# Reshaping an antibody against IscA

Our target is IscA, the Fe-S cluster assembly iron-binding protein from Thioalkalivibrio.

Target sequence: MTSVSLSDAARDWLAGRSAEMTLRLSARHGCCGGQAGVPVAEPGAPRSKDGYARTQIEGIHVYVAEDMGPGPYRVGLEGFFRWRRLVVEGEMGQAQE

Starting antibody Fv, numbered sequentially along each chain: VH: EVKLVESGGGLVKPGGSLKLSCAASGFTFSDRWMSWVRQSPEKRLEWVAEVKQDGSETYYPDTVTGRFTISRDNAKNILYLEMSSLRSEDTAMYYCTRNTKGTGPRTAINYWGQGTLVTVSA VL: DILLTQSPASLSASVGETVTITCRASENIKVVLAWYQQKQGKSPQLLVYNANLFFEGVPSRFSGSGSDTQFSLKINTLQPEDFGTYYCQHYYKYPKTFGGGTKLEIK

The predicted pose of the binder on its target:
Amino acid sequence: MTSVSLSDAARDWLAGRSAEMTLRLSARHGCCGGQAGVPVAEPGAPRSKDGYARTQIEGIHVYVAEDMGPGPYRVGLEGFFRWRRLVVEGEMGQAQE
Amino acid sequence: EVKLVESGGGLVKPGGSLKLSCAASGFTFSDRWMSWVRQSPEKRLEWVAEVKQDGSETYYPDTVTGRFTISRDNAKNILYLEMSSLRSEDTAMYYCTRNTKGTGPRTAINYWGQGTLVTVSA
Amino acid sequence: DILLTQSPASLSASVGETVTITCRASENIKVVLAWYQQKQGKSPQLLVYNANLFFEGVPSRFSGSGSDTQFSLKINTLQPEDFGTYYCQHYYKYPKTFGGGTKLEIK
Repeated sequence: MTSVSLSDAARDWLAGRSAEMTLRLSARHGCCGGQAGVPVAEPGAPRSKDGYARTQIEGIHVYVAEDMGPGPYRVGLEGFFRWRRLVVEGEMGQAQE
Repeated sequence: EVKLVESGGGLVKPGGSLKLSCAASGFTFSDRWMSWVRQSPEKRLEWVAEVKQDGSETYYPDTVTGRFTISRDNAKNILYLEMSSLRSEDTAMYYCTRNTKGTGPRTAINYWGQGTLVTVSA
Repeated sequence: DILLTQSPASLSASVGETVTITCRASENIKVVLAWYQQKQGKSPQLLVYNANLFFEGVPSRFSGSGSDTQFSLKINTLQPEDFGTYYCQHYYKYPKTFGGGTKLEIK
């Protein structure tokens, strides 16, 4: 089962907005020899739903890019006052298992 | 809207050949792996070919290896399946399919065409 | 090759009932399994990707579960449009194979 979890802070913050979240891979930015994308989470639905599948977690609609691995991914909320952002803990790019 | 339209099916004798075509629209064709899947008269589904975005890698099951060739023309947005040495067990509805986003075997199918019928009969 | 065994092969149910169909893999495929729905006279369509993720437009009455070798598709409160044949497929390694199908008919 694909594993995505939200911290209480992330869930509450998203619920006060659109109650939607996008989980995707960012373009490779590594300094290392790997060819992996970095997992990122963004509030809201993707601009195009093509290339995504969806699930619902604790009242939040989560769009997961088709090229994500099975997880686990843990989504939290960082920041201070007005500069809050979602952060993702989990394996980069494809799962190595 | 993603659209896949197959053509080229028909009646052929055992040992014969056919070339199927699939016209693709509604998405960036060169961004996706593409596949062919067939459905027998008994309604069994079988994956029979897939090809990488740029056409450089192709994959087949043992049932068709050496007899079927998948290819693509990214300038025309057309997927092909050349079939030779056809046998009665190749009789099926042949579907053009688009793979989910990703690479290699770890992709499923998110769009199917309407199919083109191939009948192999003496 | 990885064999997928679906059960039951056929099932009769009434509108409003809840049904569960299963797919068993001969090897561990983690979560790398999709479910397709094929209505009479139509092409198959993707319902579920990676065991429990849903494609756009799939109603919430569908739920997918399972991992490793045992997978299920549950349909709560069946609607008239849910009748048809359901197939599982793995894409863990080549060759990608399908289950034999489960035909869901109106009682």

Every structure and binding effect we discuss is computed rather than measured.

## Heavy R98I and light L53N/F54M

Heavy R98 forms a salt bridge with target D50. Light L53 rests against target T2, A53, T55 and V64, while light F54 meets target R54 through packing and a backbone hydrogen bond. For binding to the target, these replacements are predicted to be highly detrimental.

No reliable pose emerges. Losing both a charge pair and nonpolar packing may be responsible, and the starting design remains the running best.

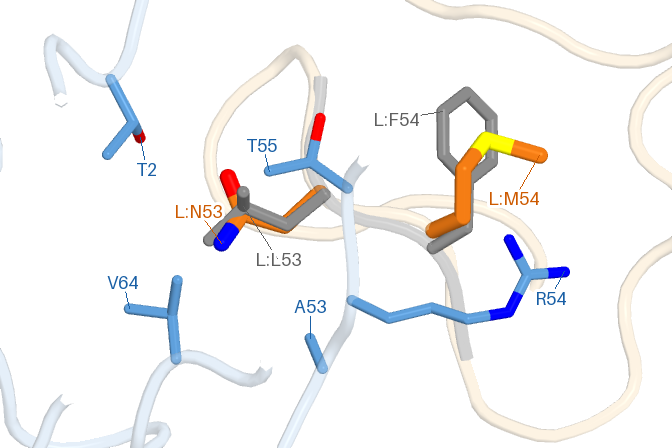
Light L53N/F54M laid onto the earlier pose, with old side chains gray, new ones orange, and target T2, A53, R54, T55 and V64 blue. Here and below, any dashes link polar atoms that lie close in one sampled model; some don't hold up in repeat predictions, and the text doesn't count them.

## Heavy Y111Q and light L53S

Heavy Y111 only grazes target D50, whereas light L53 covers the patch around target V64. This pair greatly weakens predicted binding.

The variant cannot be placed with confidence, and we drop it. Serine may be too small and polar for that patch, though the heavy replacement could contribute.

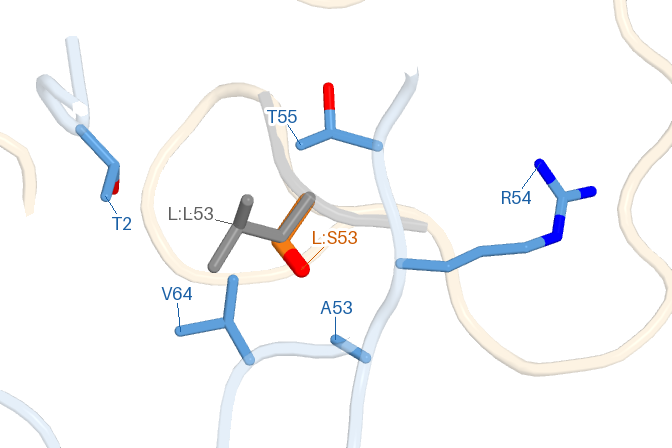
Light L53S laid onto the earlier pose, beside target T2, A53, T55 and V64.

## Heavy G102Y and light F54M/E56D

Heavy G102 brushes target D67, light F54 lies against target R54, and light E56 makes a salt bridge with target K49. Now, when it comes to this trio, modelled binding gets much worse.

We keep none of it. There is no dependable pose to inspect, but methionine gives up a flat ring, and the shorter aspartate might miss the lysine.

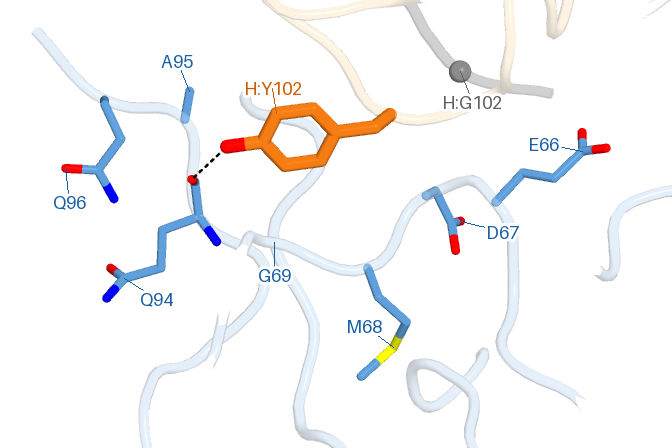
Heavy G102Y near target E66 to G69 and Q94 to Q96.

## Heavy R98L and light F54S

Here we replace the heavy arginine paired with target D50 and the light phenylalanine beside target R54. The computed call: far worse.

The pose is uncertain, and the running best stands. Serine can still make a backbone hydrogen bond, so any cost at light 54 probably involves side-chain packing or loop shape.

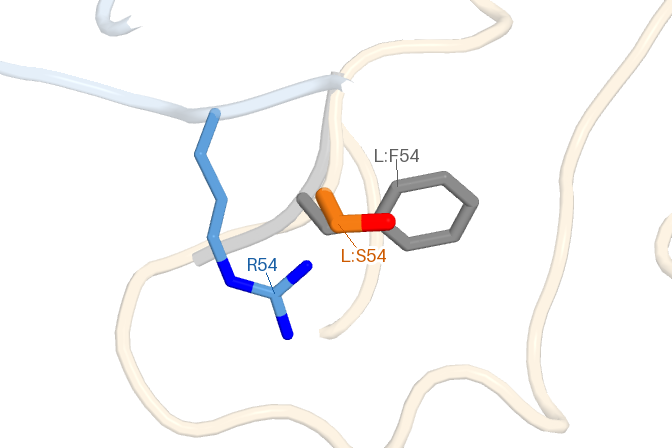
Light F54S laid onto the earlier pose, beside target R54.

## Heavy G102K and light L53F/F55Y

Heavy G102 skims target D67, light F55 skims target R54 and E66, and light L53 sits on the target's V64 patch. Within the binder, these replacements sharply decrease predicted affinity.

We leave them behind, with no trustworthy contacts to examine. Phenylalanine preserves leucine's nonpolar character, but its ring may fit poorly here.

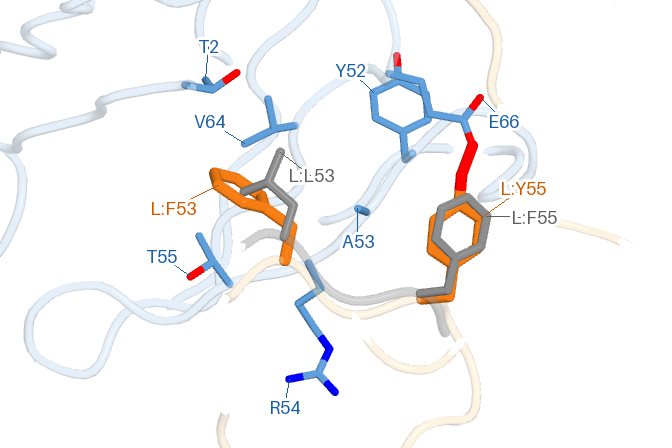
Light L53F/F55Y with target T2, R54, T55, V64 and E66.

## Heavy T100R and light L53I

Heavy T100 leans on target E66, and light L53 on the patch including target T55 and V64. The predicted effect of replacing both is strongly detrimental.

No convincing pose appears, and neither replacement stays. Isoleucine branches closer to the backbone than leucine, which could spoil the fit, and arginine may be too bulky despite its complementary charge.

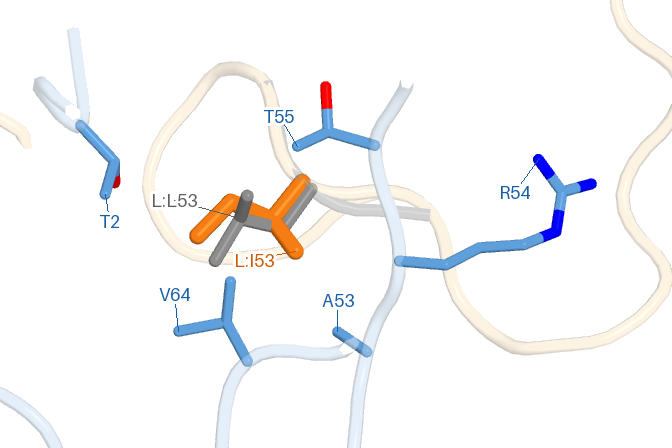
Light L53I laid onto the earlier pose, near target T2, A53, T55 and V64.

## Light Y49R/F54Y

Light Y49, a framework residue, touches target E66 and hydrogen-bonds to its backbone, while light F54 adjoins target R54. For binding to the target, Y49R/F54Y is expected to be detrimental.

The new contacts are unclear, and we keep the running best. Arginine may be a poor substitute for tyrosine's ring, or the added hydroxyl at light 54 may be unwelcome.

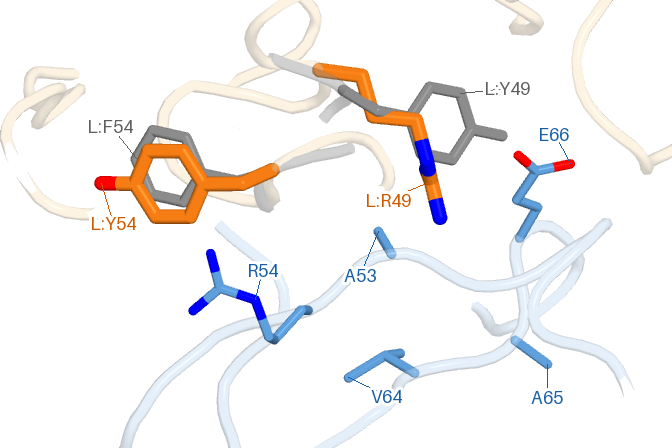
Light Y49R/F54Y with target A53, R54 and V64 to E66.

## Light F55L/E56S

Light F55 has glancing contact with target R54 and E66, and light E56 pairs with target K49. F55L/E56S leaves predicted binding about unchanged, so we do not adopt it.

Neither new residue holds a steady contact, and the pose shifts. Heavy R32 and R98 lose their salt bridges to target D50, and heavy T100 leaves target E66. Meanwhile, light Y49, N50 and N52 pick up target A53, P70 and T55, respectively. The gains seem to offset the losses.

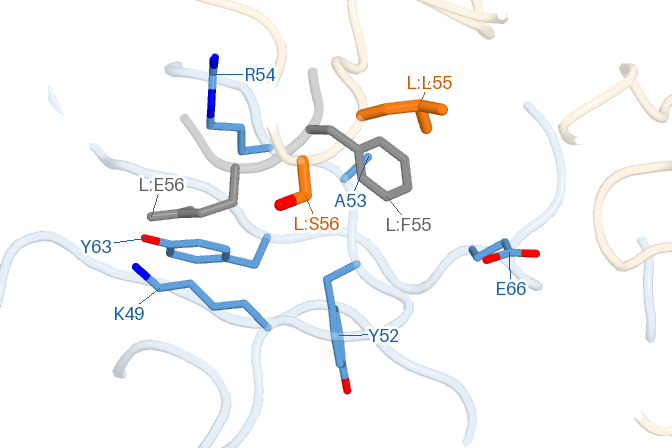
Light F55L/E56S with target K49, A53, R54 and E66.

## Heavy T100I and light L53M

We return to heavy T100, against target E66, and light L53, on the target's V64 patch. With these two replacements, computed binding gets worse.

The variant lacks a reliable pose and is set aside. Both new side chains are hydrophobic, which suggests that being nonpolar is not enough for this pair of positions.

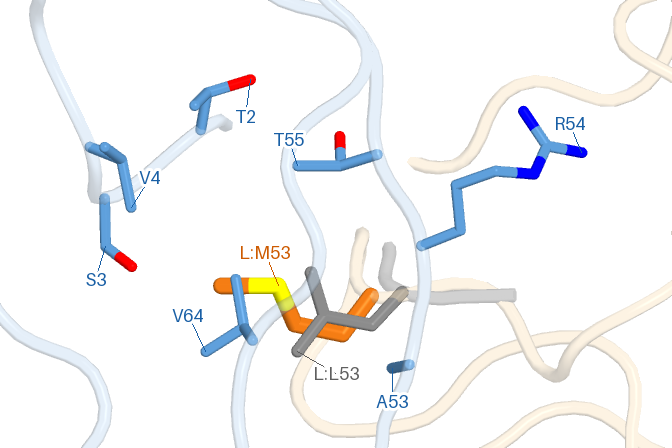
Light L53M among target T2, S3, V4, T55 and V64.

## Heavy R98N/K101N

Heavy R98 and K101 form salt bridges with target D50 and D67, respectively, and the lysine's backbone also bonds to target E66. Our predicted call for R98N/K101N: much worse.

We cannot trust the pose, and the running best holds. Removing two positive charges opposite an acidic surface is a plausible cause.

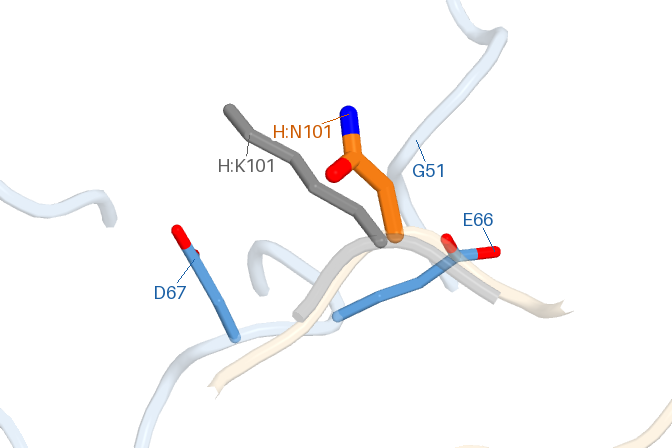
Heavy K101N laid onto the earlier pose, near target G51, E66 and D67.

## Light K30R/N50S

Light K30 has no lasting target contact, and light N50 merely brushes target T2 and M68. The K30R/N50S change greatly decreases the binder's expected affinity.

No clear pose results, and we discard the pair. Those sparse original contacts do not explain so large a loss.

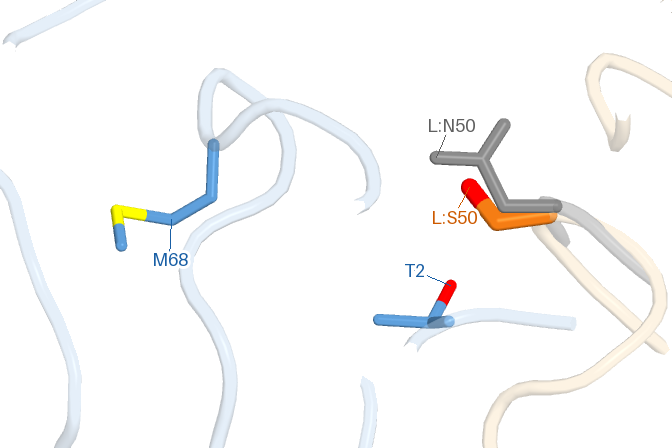
Light N50S laid onto the earlier pose, beside target T2 and M68.

## Heavy G102Y/P105R

Both positions lie in CDR-H3, where G102 just reaches target D67 and P105 has no steady partner. The modelled effect of G102Y/P105R on binding is highly favorable, and this becomes the running best.

Heavy Y102 spreads over target D67, M68, G69 and P70 and hydrogen-bonds to target E97, as does the backbone of heavy R105. The pose shifts, bringing heavy R106 onto target P70 and light V31 onto target T2 and S3. The heavy chain gives up its salt bridges to target D50 and its T100 contact with target E66.

Tyrosine probably helps by offering a broad ring and a polar tip where glycine has no side chain. But remember that it fares badly alongside light F54M/E56D, so the credit belongs to the pair.

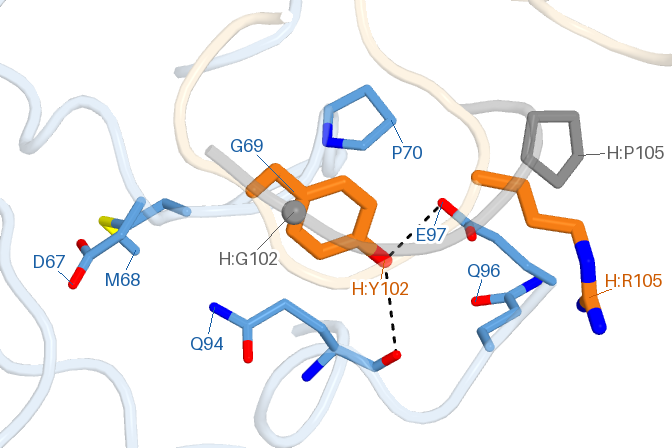
Heavy G102Y/P105R near target D67 to P70 and E97, with the earlier binder laid onto the variant's pose.

## Heavy K101N/Y102N

Heavy K101 now rests on target D67, while heavy Y102 spans target D67 to P70 and bonds to target E97. K101N/Y102N severely weakens predicted binding, and we pass it over.

Heavy N101 bonds to target E66 through its backbone, but heavy N102 hardly reaches target D67. The pose moves, restoring the bridge from heavy R98 to target D50 while losing the recent packing of heavy R106 and light V31. That reversal suggests the tyrosine helps hold the newer arrangement.

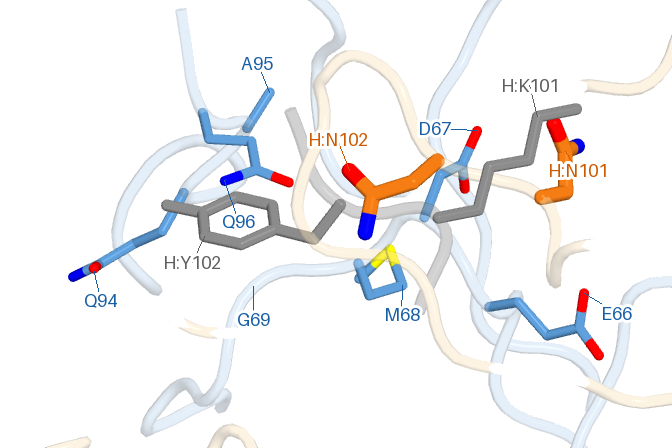
Heavy K101N/Y102N with target E66 to G69 and Q94 to Q96.

## Heavy K101P and light K30R/E56Q

Heavy K101 touches target D67, light K30 grazes target Q96, and light E56 now sits near target D50, another negative charge. When it comes to these replacements, predicted binding gets better, and all three join the running best.

Heavy P101 nestles against target E66 and D67, light R30 hydrogen-bonds to the backbone of target G71, and light Q56 lies against target K49. Light V31 loses a contact with target P70. Relieved repulsion, added packing and the new bond could each contribute.

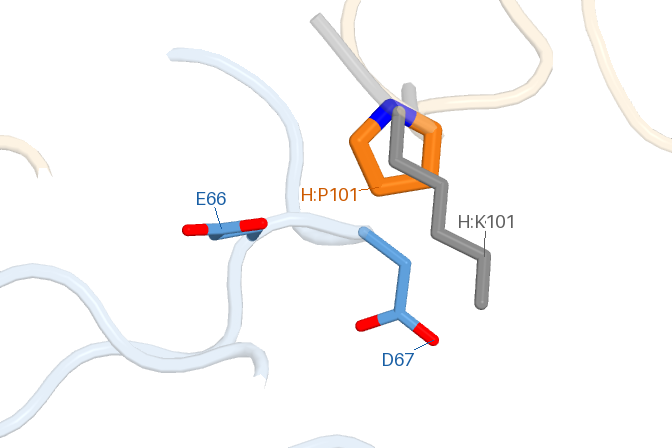
Heavy K101P beside target E66 and D67.

## Light N52D/L53A

The backbone of light N52 bonds to target T55, and light L53 covers target T55 and V64. The modelled call on N52D/L53A: far worse.

There is no dependable pose, so we can only infer that alanine leaves the patch poorly covered, or that the added charge interferes. The running best stays.

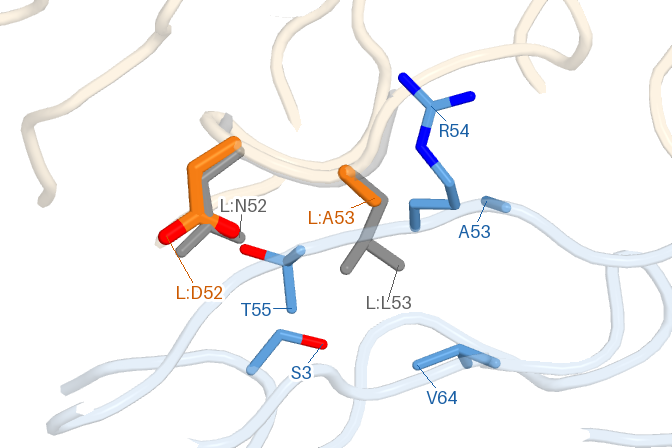
Light N52D/L53A laid onto the earlier pose, near target S3, T55 and V64.

## Heavy P101V/Y102G and light R30G

Heavy P101 and Y102 together cover target E66 to P70 and reach target E97, while light R30 bonds to target G71. These replacements steeply decrease computed affinity, and none is kept.

The variant cannot be reliably positioned. Losing the tyrosine ring is a likely contributor, although proline's rigidity and arginine's reach disappear with it.

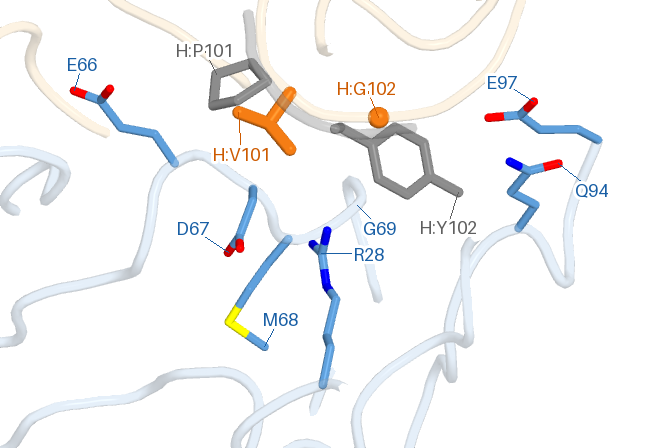
Heavy P101V/Y102G laid onto the earlier pose, near target E66 to G69 and E97.

## Heavy T100K and light F55P

Heavy T100 currently has no steady target contact, while light F55 presses against target E66. The predicted effect of this pair is favorable, and we carry both forward.

Heavy K100 hydrogen-bonds to the backbone of target E66, and light P55 only skims target A53 and E66. Lysine's length probably permits the bond, and the smaller proline may leave it room.

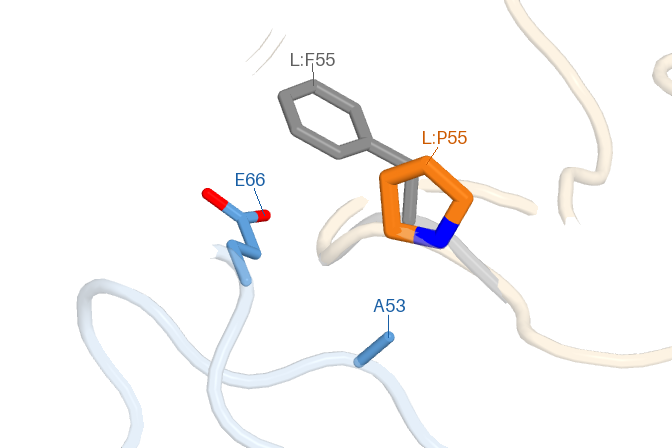
Light F55P with target A53 and E66.

## Heavy G104H and light V32A

Heavy G104 lightly touches target E97, and light V32 sits against target P70. For binding to the target, this pair is predicted to be detrimental, leaving the running best in place.

Neither new residue keeps a steady contact. Heavy R105 and R106 lose their backbone bonds to target E97, and the latter also leaves target P70. Glycine may allow a loop shape that histidine disfavors, while alanine may be too short to reach the proline.

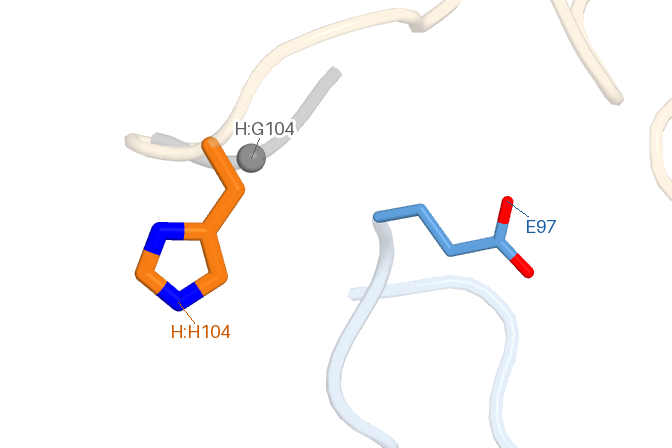
Heavy G104H beside target E97.

## What this target wants from a binder

The overall best carries heavy T100K/K101P/G102Y/P105R and light K30R/F55P/E56Q. It is predicted to bind far better than the start, with a confidently modelled interface.

Its sequence: VH: EVKLVESGGGLVKPGGSLKLSCAASGFTFSDRWMSWVRQSPEKRLEWVAEVKQDGSETYYPDTVTGRFTISRDNAKNILYLEMSSLRSEDTAMYYCTRNKPYTGRRTAINYWGQGTLVTVSA VL: DILLTQSPASLSASVGETVTITCRASENIRVVLAWYQQKQGKSPQLLVYNANLFPQGVPSRFSGSGSDTQFSLKINTLQPEDFGTYYCQHYYKYPKTFGGGTKLEIK

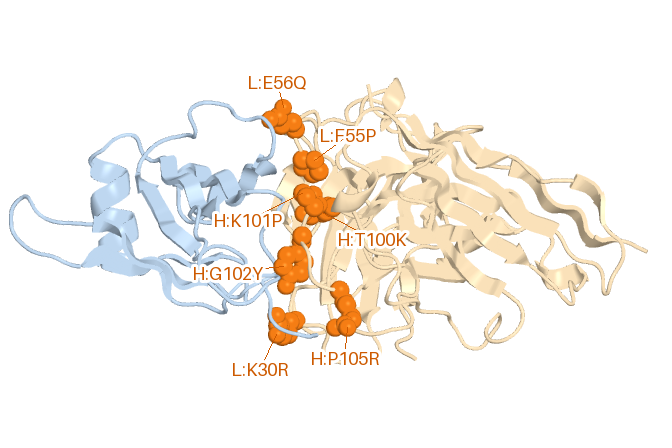
The whole final complex, with the target pale blue, the binder pale orange and side chains that differ from the start as orange spheres.

The predictions favor covering the target's E66 to G71 loop together with its E97. On the heavy chain, that means a long hydrogen-bond donor at K100, a compact ring at P101 and an aromatic with a polar tip at Y102, while the backbones of R105 and R106 hold target E97. Light R30 reaches the backbone of target G71, and light V32 and N50 pack around target P70.

They also favor keeping light CDR-L2 along the target's A53 to T55 strand. Light L53 supplies nonpolar packing against target T55 and V64, light Y49 meets target A53, and light N52, F54 and V58 contribute backbone hydrogen bonds. Light V31 covers target T2 and S3, and neutral glutamine appears to suit light 56, near target K49 and D50.

Because the replacements always come in groups, each residue's share remains an inference. Still, every variant that replaces light L53 or F54 has weaker predicted binding, so leave those alone. The predictions also argue against shrinking heavy Y102, and against enlarging heavy G104 while trimming light V32.